# Remodelling a three-helix binder on a bacterial recombinase

The target is a recombinase family protein from Bacilli, shown here as a sequence that may be only one domain of it. Recombinases cut and rejoin DNA.

Target sequence: MKIGYARVSTGLQNLDLQEDSLKSEGCQKIFTDKISGAKSKRPGLKNAIDFAREGGTIVVWQLDRLGRNMQDLITIVNLLNDRGISFYSIQENITMDKSSSTGQLMFHLFAAFAE

Its binding site is mostly helical. Leu105, Met106, Leu109, Phe110, Ala112 and Phe113 form a largely hydrophobic helical face, with Ser101 and Thr102 near one end and Glu115 just past the other. Leu63, Met70 and Leu73 add greasy surface from another helix, and a strand contributes Asn93, Ile94 and Thr95.

The binder is a 94-residue minibinder. Its helices 1 and 2 make most of the contacts, and helix 3 adds Phe76.

Starting design: SMRERIERILEKSKKAVRAFGNELLERLRRGGGETKEDIRKEFEDSWEMAVRLIKFFFKGLFPDDPEEGEKYFKEFIEKLKEAPREFFEELRKQ

Structure prediction before any mutation:
Amino acid sequence: MKIGYARVSTGLQNLDLQEDSLKSEGCQKIFTDKISGAKSKRPGLKNAIDFAREGGTIVVWQLDRLGRNMQDLITIVNLLNDRGISFYSIQENITMDKSSSTGQLMFHLFAAFAE
Amino acid sequence: SMRERIERILEKSKKAVRAFGNELLERLRRGGGETKEDIRKEFEDSWEMAVRLIKFFFKGLFPDDPEEGEKYFKEFIEKLKEAPREFFEELRKQ
Repeated sequence: MKIGYARVSTGLQNLDLQEDSLKSEGCQKIFTDKISGAKSKRPGLKNAIDFAREGGTIVVWQLDRLGRNMQDLITIVNLLNDRGISFYSIQENITMDKSSSTGQLMFHLFAAFAE
Repeated sequence: SMRERIERILEKSKKAVRAFGNELLERLRRGGGETKEDIRKEFEDSWEMAVRLIKFFFKGLFPDDPEEGEKYFKEFIEKLKEAPREFFEELRKQ
């Protein structure tokens, strides 16, 4: 099951582009945040993660839509991993799936850069 | 120092790529129906994905100096290629 997540601080056209890309990837449910700043709450992301359940996949347009900076991204990836939730970033064409050899490689690279 | 940190990351990244390559070679040896070309393609696709991810990380390490980040990224990838070279050399022997 693919669950889309979109994030914008401004710009209706940017959100439309993200949603179109997520729909094209087969996401039938899309959660959204319209926020700025590192301290802003992300209820859309929380809802996306809660909806996904184990075995689900969260899809974003770019990695910087999932994480606002590298540490934020690492924290979110660890949370997804702990819950058995995969993610896919369309633009970078990056998949994190703990059950595959490729996904395990990606996770180990994340771990290496987290230090 | 940042250079020391990047060297530690490089060594861990080499280990990760080597382990991945060894797993693919082991699958080939077990004869599970995958051809040599299947294994080559999986490694190549995964390596391209790894390079894109590492590029993203270096942008994050140097948020205020993209030229410096690109320089370190290119150096890092060139050194990391030692692991793919080992994989392809070993694959050729299969």

Structures and outcomes alike are calculated here, and none has been measured at the bench. Each step tests its replacements on the running best, which changes only when a variant scores above it.

## Isoleucine 9 to leucine, leucine 53 to valine

Binder Ile9, in helix 1, rests against target Ala112 and Phe113. Leu53, in helix 2, sits among target Ile94, Met106, Leu109 and Phe110.

The pair is predicted to be strongly deleterious, and the running best stands. Leucine 9 keeps only Phe113, and valine 53 keeps Ile94 and Phe110. Binder Arg5 also loses its hydrogen bond to the backbone of Glu115. The contacts do not show which replacement costs more.

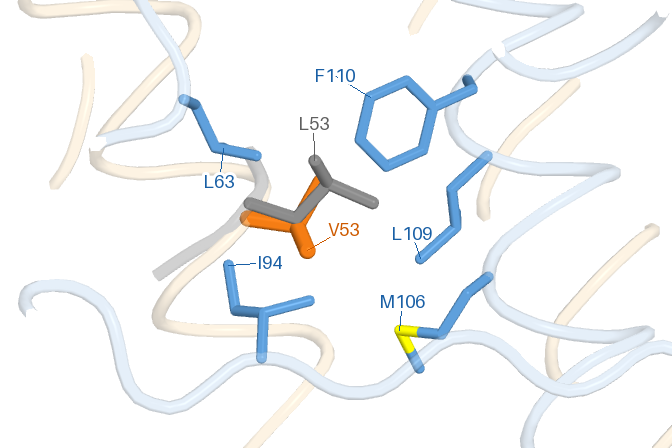
Leucine 53 to valine near target Ile94, Met106, Leu109 and Phe110, with the old side chain gray, the new one orange and the target's residues blue. Throughout, dashed lines are the polar contacts of just the one model drawn; the text goes by what most predictions agree on, which may be fewer bonds.

## Glutamate 42 to leucine, methionine 49 to threonine, arginine 52 to glutamine, phenylalanine 58 to leucine

All four residues lie in helix 2. Glu42 grazes target Ser101 and Thr102, and Met49 covers Ile94, Thr95, Thr102 and Met106. Arg52 hydrogen-bonds the backbone of Glu92 and Asn93, while Phe58 meets Phe113.

The modelled interaction gets weaker, so none of the four is kept. Threonine 49 retains only Ile94 and Met106, glutamine 52 merely skims Glu92 and Ile94, and leucine 58 still reaches Phe113. Losing arginine's charged, hydrogen-bonding side chain is a likely part of the cost.

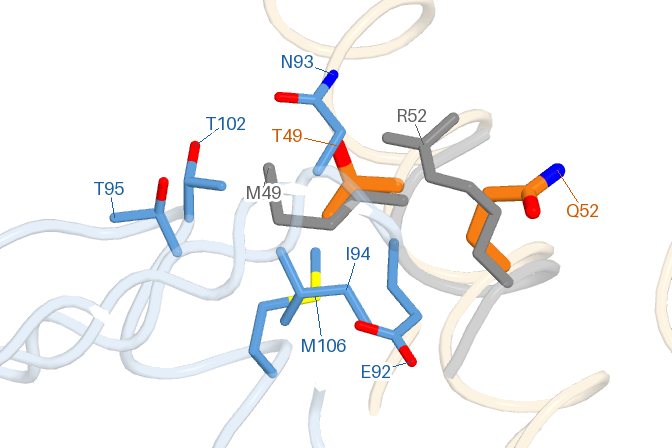
Methionine 49 to threonine and arginine 52 to glutamine, beside target Glu92, Asn93, Ile94, Thr102 and Met106.

## Arginine 5 to glutamine, lysine 12 to tyrosine, phenylalanine 20 to tryptophan, leucine 61 to valine

Helix 1 supplies Arg5, bonded to the backbone of target Glu115; Lys12, in a salt bridge with Glu115; and Phe20, against Ser101 and Leu105. Leu61, in helix 2, touches Met70 and Phe113.

The predicted effect is heavily negative, and the design goes back to the running best. Glutamine 5 finds no lasting contact, tyrosine 12 keeps only Ala112, and valine 61 just grazes Met70. Tryptophan 20 holds its neighbours and gains a hydrogen bond to the backbone of Ser101. Tyrosine has no positive charge to offer Glu115, which probably hurts.

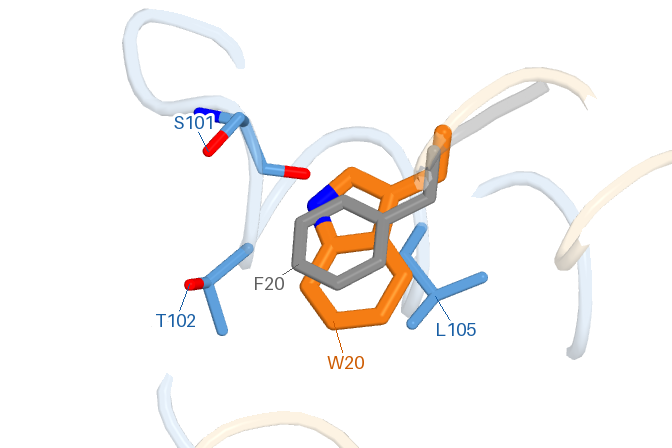
Phenylalanine 20 to tryptophan, near target Ser101, Thr102 and Leu105.

## Glutamate 44 to aspartate, glycine 60 to leucine

Both positions are in helix 2, and neither original residue has a lasting contact with the target.

This variant scores above the running best in the predictions and replaces it, so both changes carry forward. Leucine 60 now lies against target Asn69 and Met70, while aspartate 44 still touches nothing. Binder Arg27 also gains a hydrogen bond to Ser101. The new hydrophobic contact with Met70 probably helps, though leucine 60 was not tested alone.

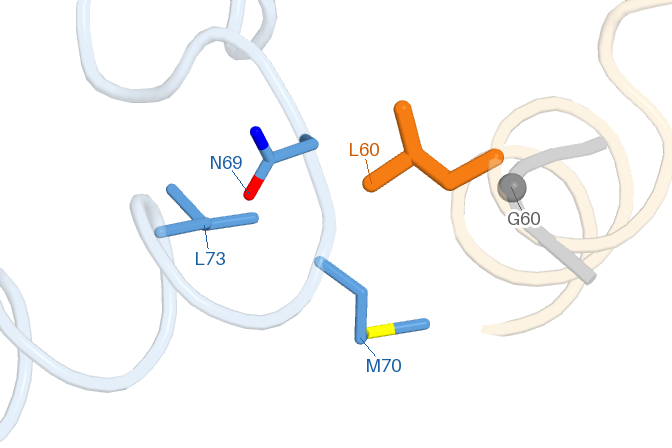
Glycine 60 to leucine, next to target Asn69, Met70 and Leu73.

## Phenylalanine 20 to tryptophan, arginine 52 to methionine

Phe20 again faces target Ser101 and Leu105. Arg52 bonds to the backbone of Glu92 and Asn93 and now leans on Ile94.

Together they are predicted to be deleterious, and neither is adopted. Tryptophan 20 keeps both neighbours and methionine 52 keeps Ile94, but the hydrogen bonds from position 52 disappear. Methionine cannot replace that polar interaction, a plausible reason for the loss.

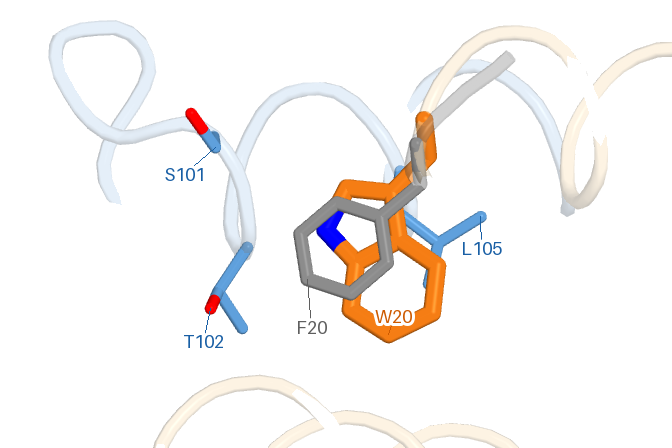
Phenylalanine 20 to tryptophan, tried again beside target Ser101, Thr102 and Leu105.

## Lysine 12 to arginine, glutamate 23 to valine

Lys12 contacts target Ala112 and pairs with Glu115. Glu23, also in helix 1, hydrogen-bonds Ser101 and lies against it.

The combination is predicted to be neutral, leaving the running best in place. Arginine 12 reproduces lysine's contacts, whereas valine 23 only brushes Ser101. Arginine keeps the positive charge, which likely explains why the salt bridge survives.

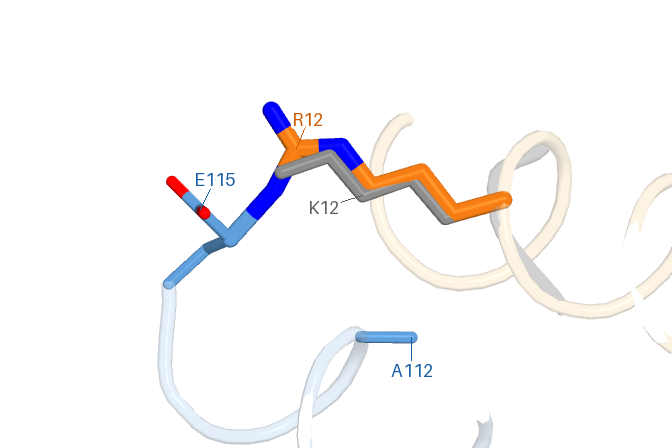
Lysine 12 to arginine, with target Ala112 and Glu115.

## Lysine 12 to arginine, glutamate 42 to glutamine

The same lysine is replaced, this time with Glu42, which lightly touches target Ser101 and Thr102.

The modelled interaction is essentially unchanged, and the running best is retained. Arginine 12 preserves the contact with Ala112 and the salt bridge with Glu115; glutamine 42 makes the same light touches as before. Removing the charge at position 42 apparently matters little here.

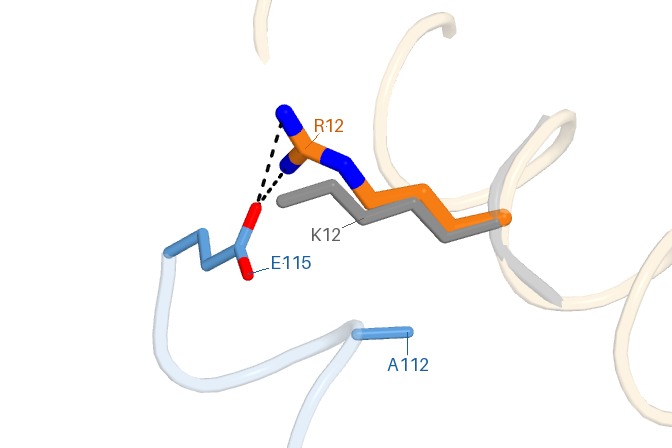
Lysine 12 to arginine, with glutamine at position 42 and target Ala112 and Glu115 in view.

## Lysine 12 to arginine, serine 13 to isoleucine

Lys12 makes its usual contacts with target Ala112 and Glu115. Beside it, Ser13 is only lightly in touch with Leu109, Ala112 and Phe113.

The predicted effect is neutral, so the design does not change. Isoleucine 13 settles firmly against all three of those residues and arginine 12 keeps its salt bridge, yet binder Phe76 loses Phe113. The contacts do not explain why the added hydrophobic surface brings no clear gain.

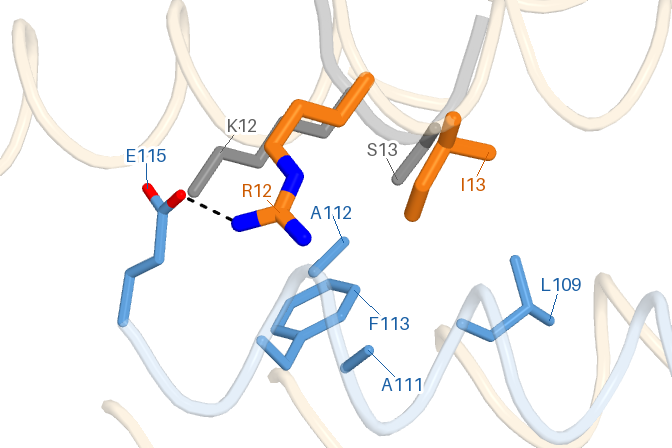
Lysine 12 to arginine and serine 13 to isoleucine, around target Leu109, Ala112, Phe113 and Glu115.

## Arginine 8 to methionine, isoleucine 9 to leucine, alanine 50 to leucine, leucine 53 to proline

In helix 1, Arg8 forms a salt bridge with target Glu115 and Ile9 touches Ala112 and Phe113. In helix 2, Ala50 lies close to Met106 and Leu109, and Leu53 contacts Ile94, Met106, Leu109 and Phe110.

The variant scores far below the running best, which remains the parent. The model no longer places the binder reliably, so the new contacts cannot be read. Proline commonly disrupts helices and may contribute.

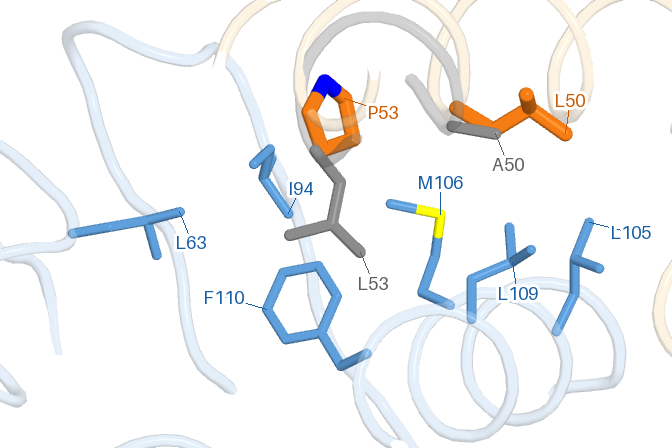
Leucine 53 to proline and alanine 50 to leucine, by target Ile94, Leu105, Met106, Leu109 and Phe110.

## Lysine 12 to arginine, alanine 16 to glutamine

Lys12 again engages target Ala112 and Glu115, while Ala16, in helix 1, comes near Leu105 and His108.

The prediction is neutral, and the parent is kept. Arginine 12 retains its contacts and adds a hydrogen bond to the backbone of Ala112; glutamine 16 now rests on His108. The longer side chain probably allows that contact, but it yields no clear benefit.

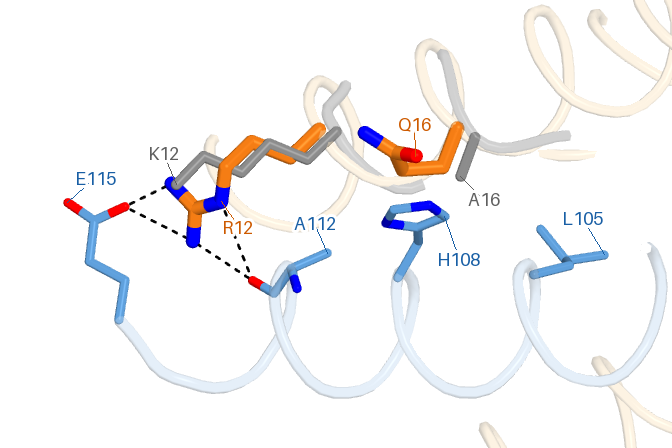
Lysine 12 to arginine and alanine 16 to glutamine, near target Leu105, His108, Ala112 and Glu115.

## Arginine 8 to glutamine, isoleucine 9 to valine, lysine 12 to leucine, leucine 53 to threonine

Arg8 and Lys12 both form salt bridges with target Glu115. Ile9 meets Ala112 and Phe113, and Leu53 meets Ile94, Met106, Leu109 and Phe110.

The modelled interaction gets much weaker, and all four are dropped. Glutamine 8 has no lasting contact and leucine 12 keeps only Ala112. Valine 9 holds both neighbours, while threonine 53 retains Met106 and Phe110. Glu115 loses two positively charged partners, a likely contributor.

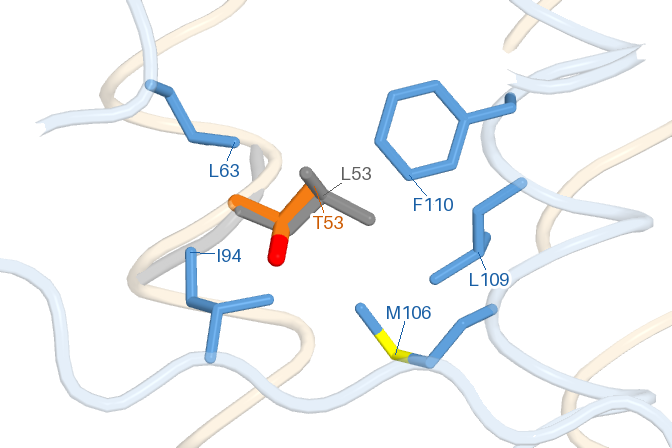
Leucine 53 to threonine, among target Ile94, Met106, Leu109 and Phe110.

## Serine 13 to methionine, glutamate 23 to lysine, methionine 49 to tyrosine, phenylalanine 76 to isoleucine

Ser13 grazes target Leu109, Ala112 and Phe113, and Glu23 hydrogen-bonds Ser101. Met49 covers Ile94, Thr95, Thr102 and Met106. Phe76, in helix 3, touches Phe113.

The set is predicted to be strongly deleterious and is not adopted. Methionine 13 gains firmer contact with Leu109 and Phe113, and lysine 23 bonds to Gln104 instead of Ser101. Tyrosine 49 shifts to Asn93, Thr102 and Met106, and isoleucine 76 loses Phe113. With so many changes, no single cause stands out.

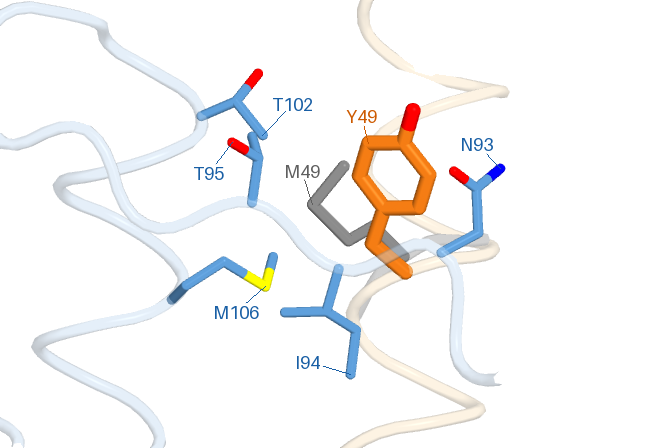
Methionine 49 to tyrosine, beside target Asn93, Ile94, Thr95, Thr102 and Met106.

## Glutamate 23 to alanine, serine 46 to alanine, arginine 52 to isoleucine, phenylalanine 58 to leucine

Glu23 hydrogen-bonds target Ser101, and Ser46, in helix 2, does the same with Thr102. Arg52 bonds to the backbone of Glu92 and Asn93, and Phe58 touches Phe113.

The predicted effect is strongly negative, so the running best persists. Alanine 46 still touches Thr102, isoleucine 52 contacts Glu92 and Ile94, and leucine 58 keeps Phe113. Three hydrogen-bonding side chains have given way to nonpolar ones, which probably weakens the polar rim.

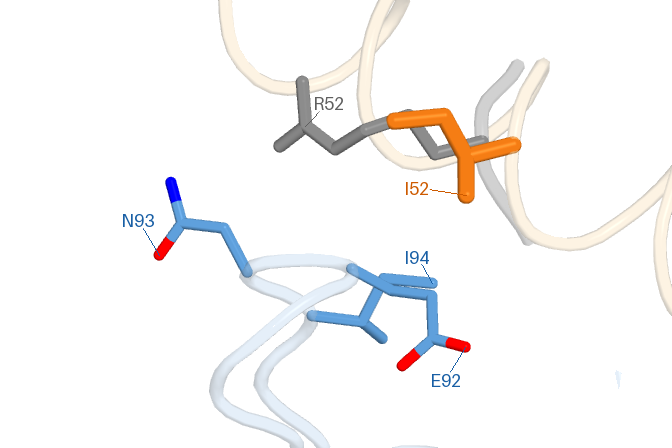
Arginine 52 to isoleucine, near target Glu92, Asn93 and Ile94.

## Arginine 5 to histidine, alanine 16 to lysine, glutamate 23 to aspartate, alanine 50 to proline

Arg5 only skims target Phe113 in the running best. Ala16 nears Leu105 and His108, Glu23 hydrogen-bonds Ser101, and Ala50 lies close to Met106 and Leu109.

The variant scores far below its parent and goes no further. Histidine 5 skims Glu115, lysine 16 rests on His108, and aspartate 23 loses Ser101. Proline 50 actually gains contact with Leu105, Met106 and Leu109, but binder Ser46 lets go of Thr102. Proline's poor fit within helices may outweigh its extra contacts.

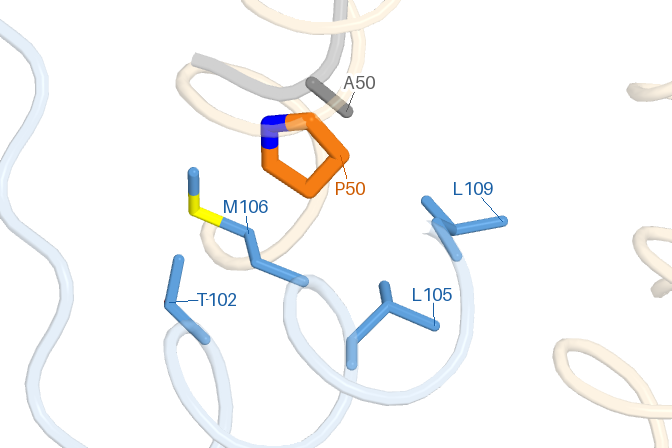
Alanine 50 to proline, by target Thr102, Leu105, Met106 and Leu109.

## Lysine 12 to arginine, phenylalanine 20 to asparagine, phenylalanine 57 to leucine, glycine 69 to alanine

Lys12 pairs with target Glu115, and Phe20 lies against Ser101 and Leu105. Phe57, in helix 2, contacts Met70, Phe110 and Phe113. Gly69, in helix 3, has no lasting contact.

The group is predicted to be beneficial and becomes the running best, with all four replacements carried forward. Arginine 12 and leucine 57 keep their predecessors' contacts, and alanine 69 touches nothing. Asparagine 20 hydrogen-bonds Ser101, including its backbone, and still meets Leu105. That polar match with serine is a plausible source of the gain, but the step does not isolate it.

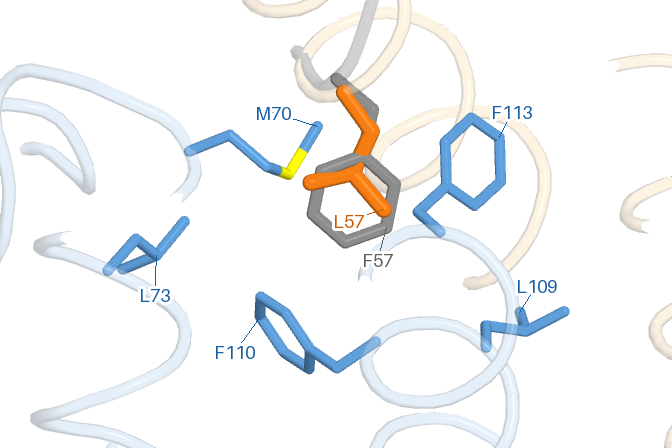
Phenylalanine 57 to leucine, among target Met70, Leu73, Leu109, Phe110 and Phe113.

## Arginine 12 to histidine, serine 13 to tryptophan, methionine 49 to tryptophan, leucine 60 to tyrosine

Arg12 now holds target Glu115, and Ser13 grazes Leu109, Ala112 and Phe113. Met49 spans Ile94, Thr95, Thr102 and Met106, and Leu60 covers Asn69 and Met70.

The modelled interaction becomes far weaker, and the parent is unchanged. No dependable placement emerges, so individual contacts are unknown. Three bulky aromatic side chains arriving together may crowd the interface.

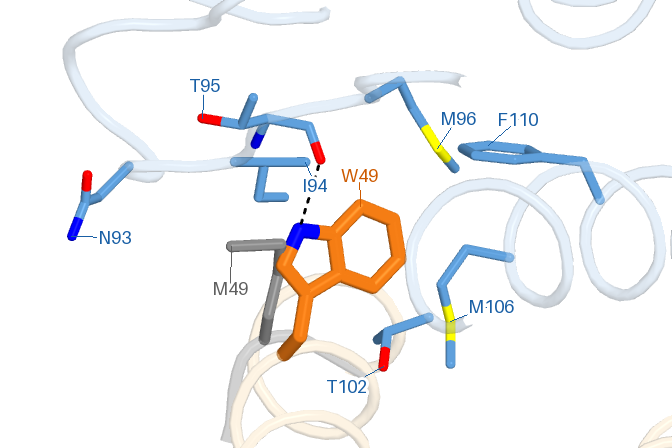
Methionine 49 to tryptophan, near target Asn93, Ile94, Thr95, Thr102 and Met106.

## Isoleucine 9 to leucine, leucine 53 to aspartate

Ile9 touches target Ala112 and Phe113; Leu53 nestles among Ile94, Met106, Leu109 and Phe110.

The pair is predicted to be highly deleterious and is discarded. The binder's placement again becomes uncertain, leaving no contacts to interpret. Aspartate's negative charge is probably unwelcome in such hydrophobic surroundings.

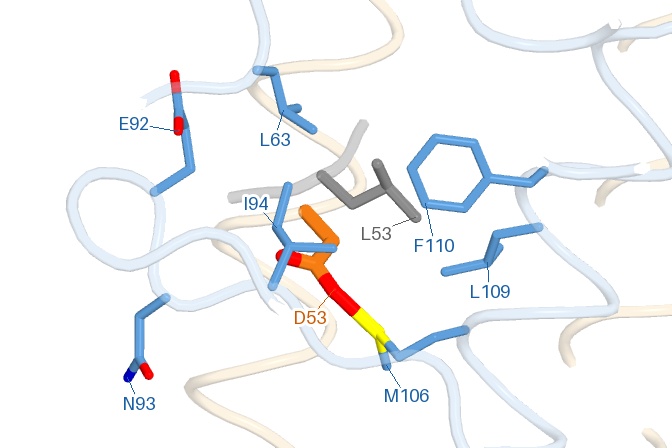
Leucine 53 to aspartate, around target Ile94, Met106, Leu109 and Phe110.

## Arginine 12 to methionine, arginine 52 to phenylalanine

Arg12 contacts target Ala112 and forms a salt bridge with Glu115. Arg52 hydrogen-bonds the backbone of Glu92 and Asn93 and touches Ile94.

The prediction falls well below the running best, which stays. Methionine 12 still touches Ala112 and Glu115, but without the salt bridge; phenylalanine 52 lies against Glu92 without the hydrogen bonds. Losing both positive charges likely matters, although the two effects cannot be separated.

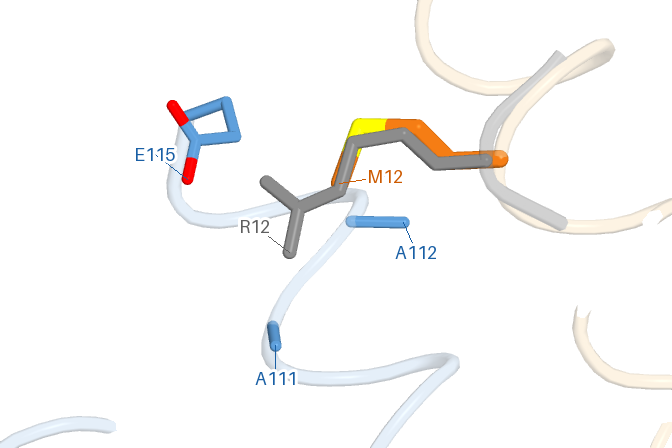
Arginine 12 to methionine, with target Ala111, Ala112 and Glu115.

## Leucine 53 to alanine, isoleucine 54 to glutamate

Leu53 contacts target Ile94, Met106, Leu109 and Phe110. Its neighbour Ile54 touches Leu109 and Phe113.

The predicted effect is neutral, and the running best is retained. Alanine 53 keeps only Phe110, and glutamate 54 just brushes its old partners. Binder Arg12 gains hydrogen bonds to the backbone of Ala112 and Ala114, which might offset part of the loss, but the contacts do not settle the matter.

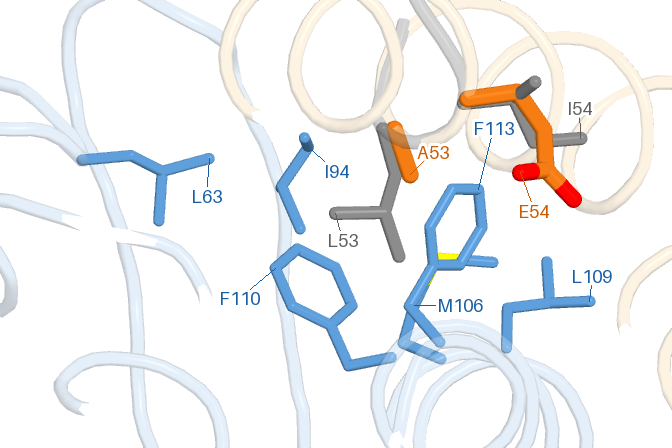
Leucine 53 to alanine and isoleucine 54 to glutamate, by target Ile94, Met106, Leu109, Phe110 and Phe113.

## The overall best design

The overall best is the variant that introduced arginine 12, asparagine 20, leucine 57 and alanine 69, on top of aspartate 44 and leucine 60. It is predicted to be far better than the starting design.

Final design: SMRERIERILERSKKAVRANGNELLERLRRGGGETKEDIRKEFDDSWEMAVRLIKFLFKLLFPDDPEEAEKYFKEFIEKLKEAPREFFEELRKQ

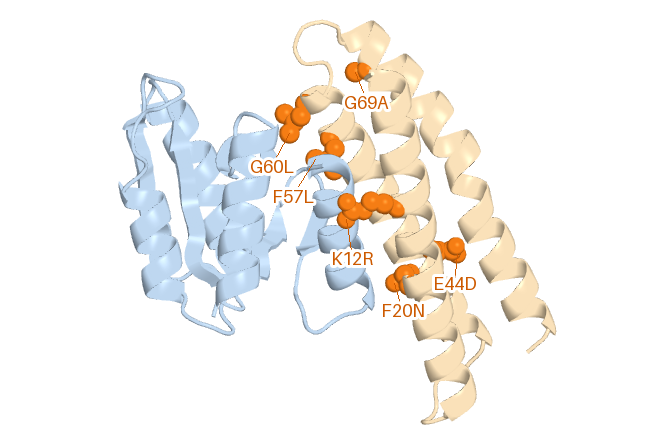
The whole final complex, with the target pale blue, the binder pale orange and the side chains that differ from the start shown as orange spheres.

## What this target wants from a binder

The predictions favor a positive charge at binder position 12, facing target Glu115. Lysine and arginine perform alike there, while every variant with tyrosine, leucine, methionine or histidine falls sharply, always alongside other changes. Arg8 may support the same contact.

Position 52 favors arginine, which reaches the backbone of target Glu92 and Asn93. Glutamine, methionine, isoleucine and phenylalanine all appear in weaker variants, though never alone.

Near target Ser101, asparagine 20 belongs to the best design, while tryptophan there appears only in losing combinations. Glu23 also bonds to Ser101, but valine is tolerated at that position alongside arginine 12, so this bond looks less essential.

The hydrophobic center favors Ile9, Met49 and leucine 57, with leucine 60 extending the contact to target Met70. Every variant that changes Ile9 or Met49 loses, but always in company. Leu53 is harder to judge: valine, threonine, proline and aspartate all sit in losing variants, yet alanine is tolerated together with glutamate 54.

The predictions therefore advise against removing the positive charges near Glu115 and Glu92, placing prolines within the helices, or adding several bulky aromatics at once. They also caution that more contact is not always better: isoleucine 13 and glutamine 16 both gain contacts without a clear improvement.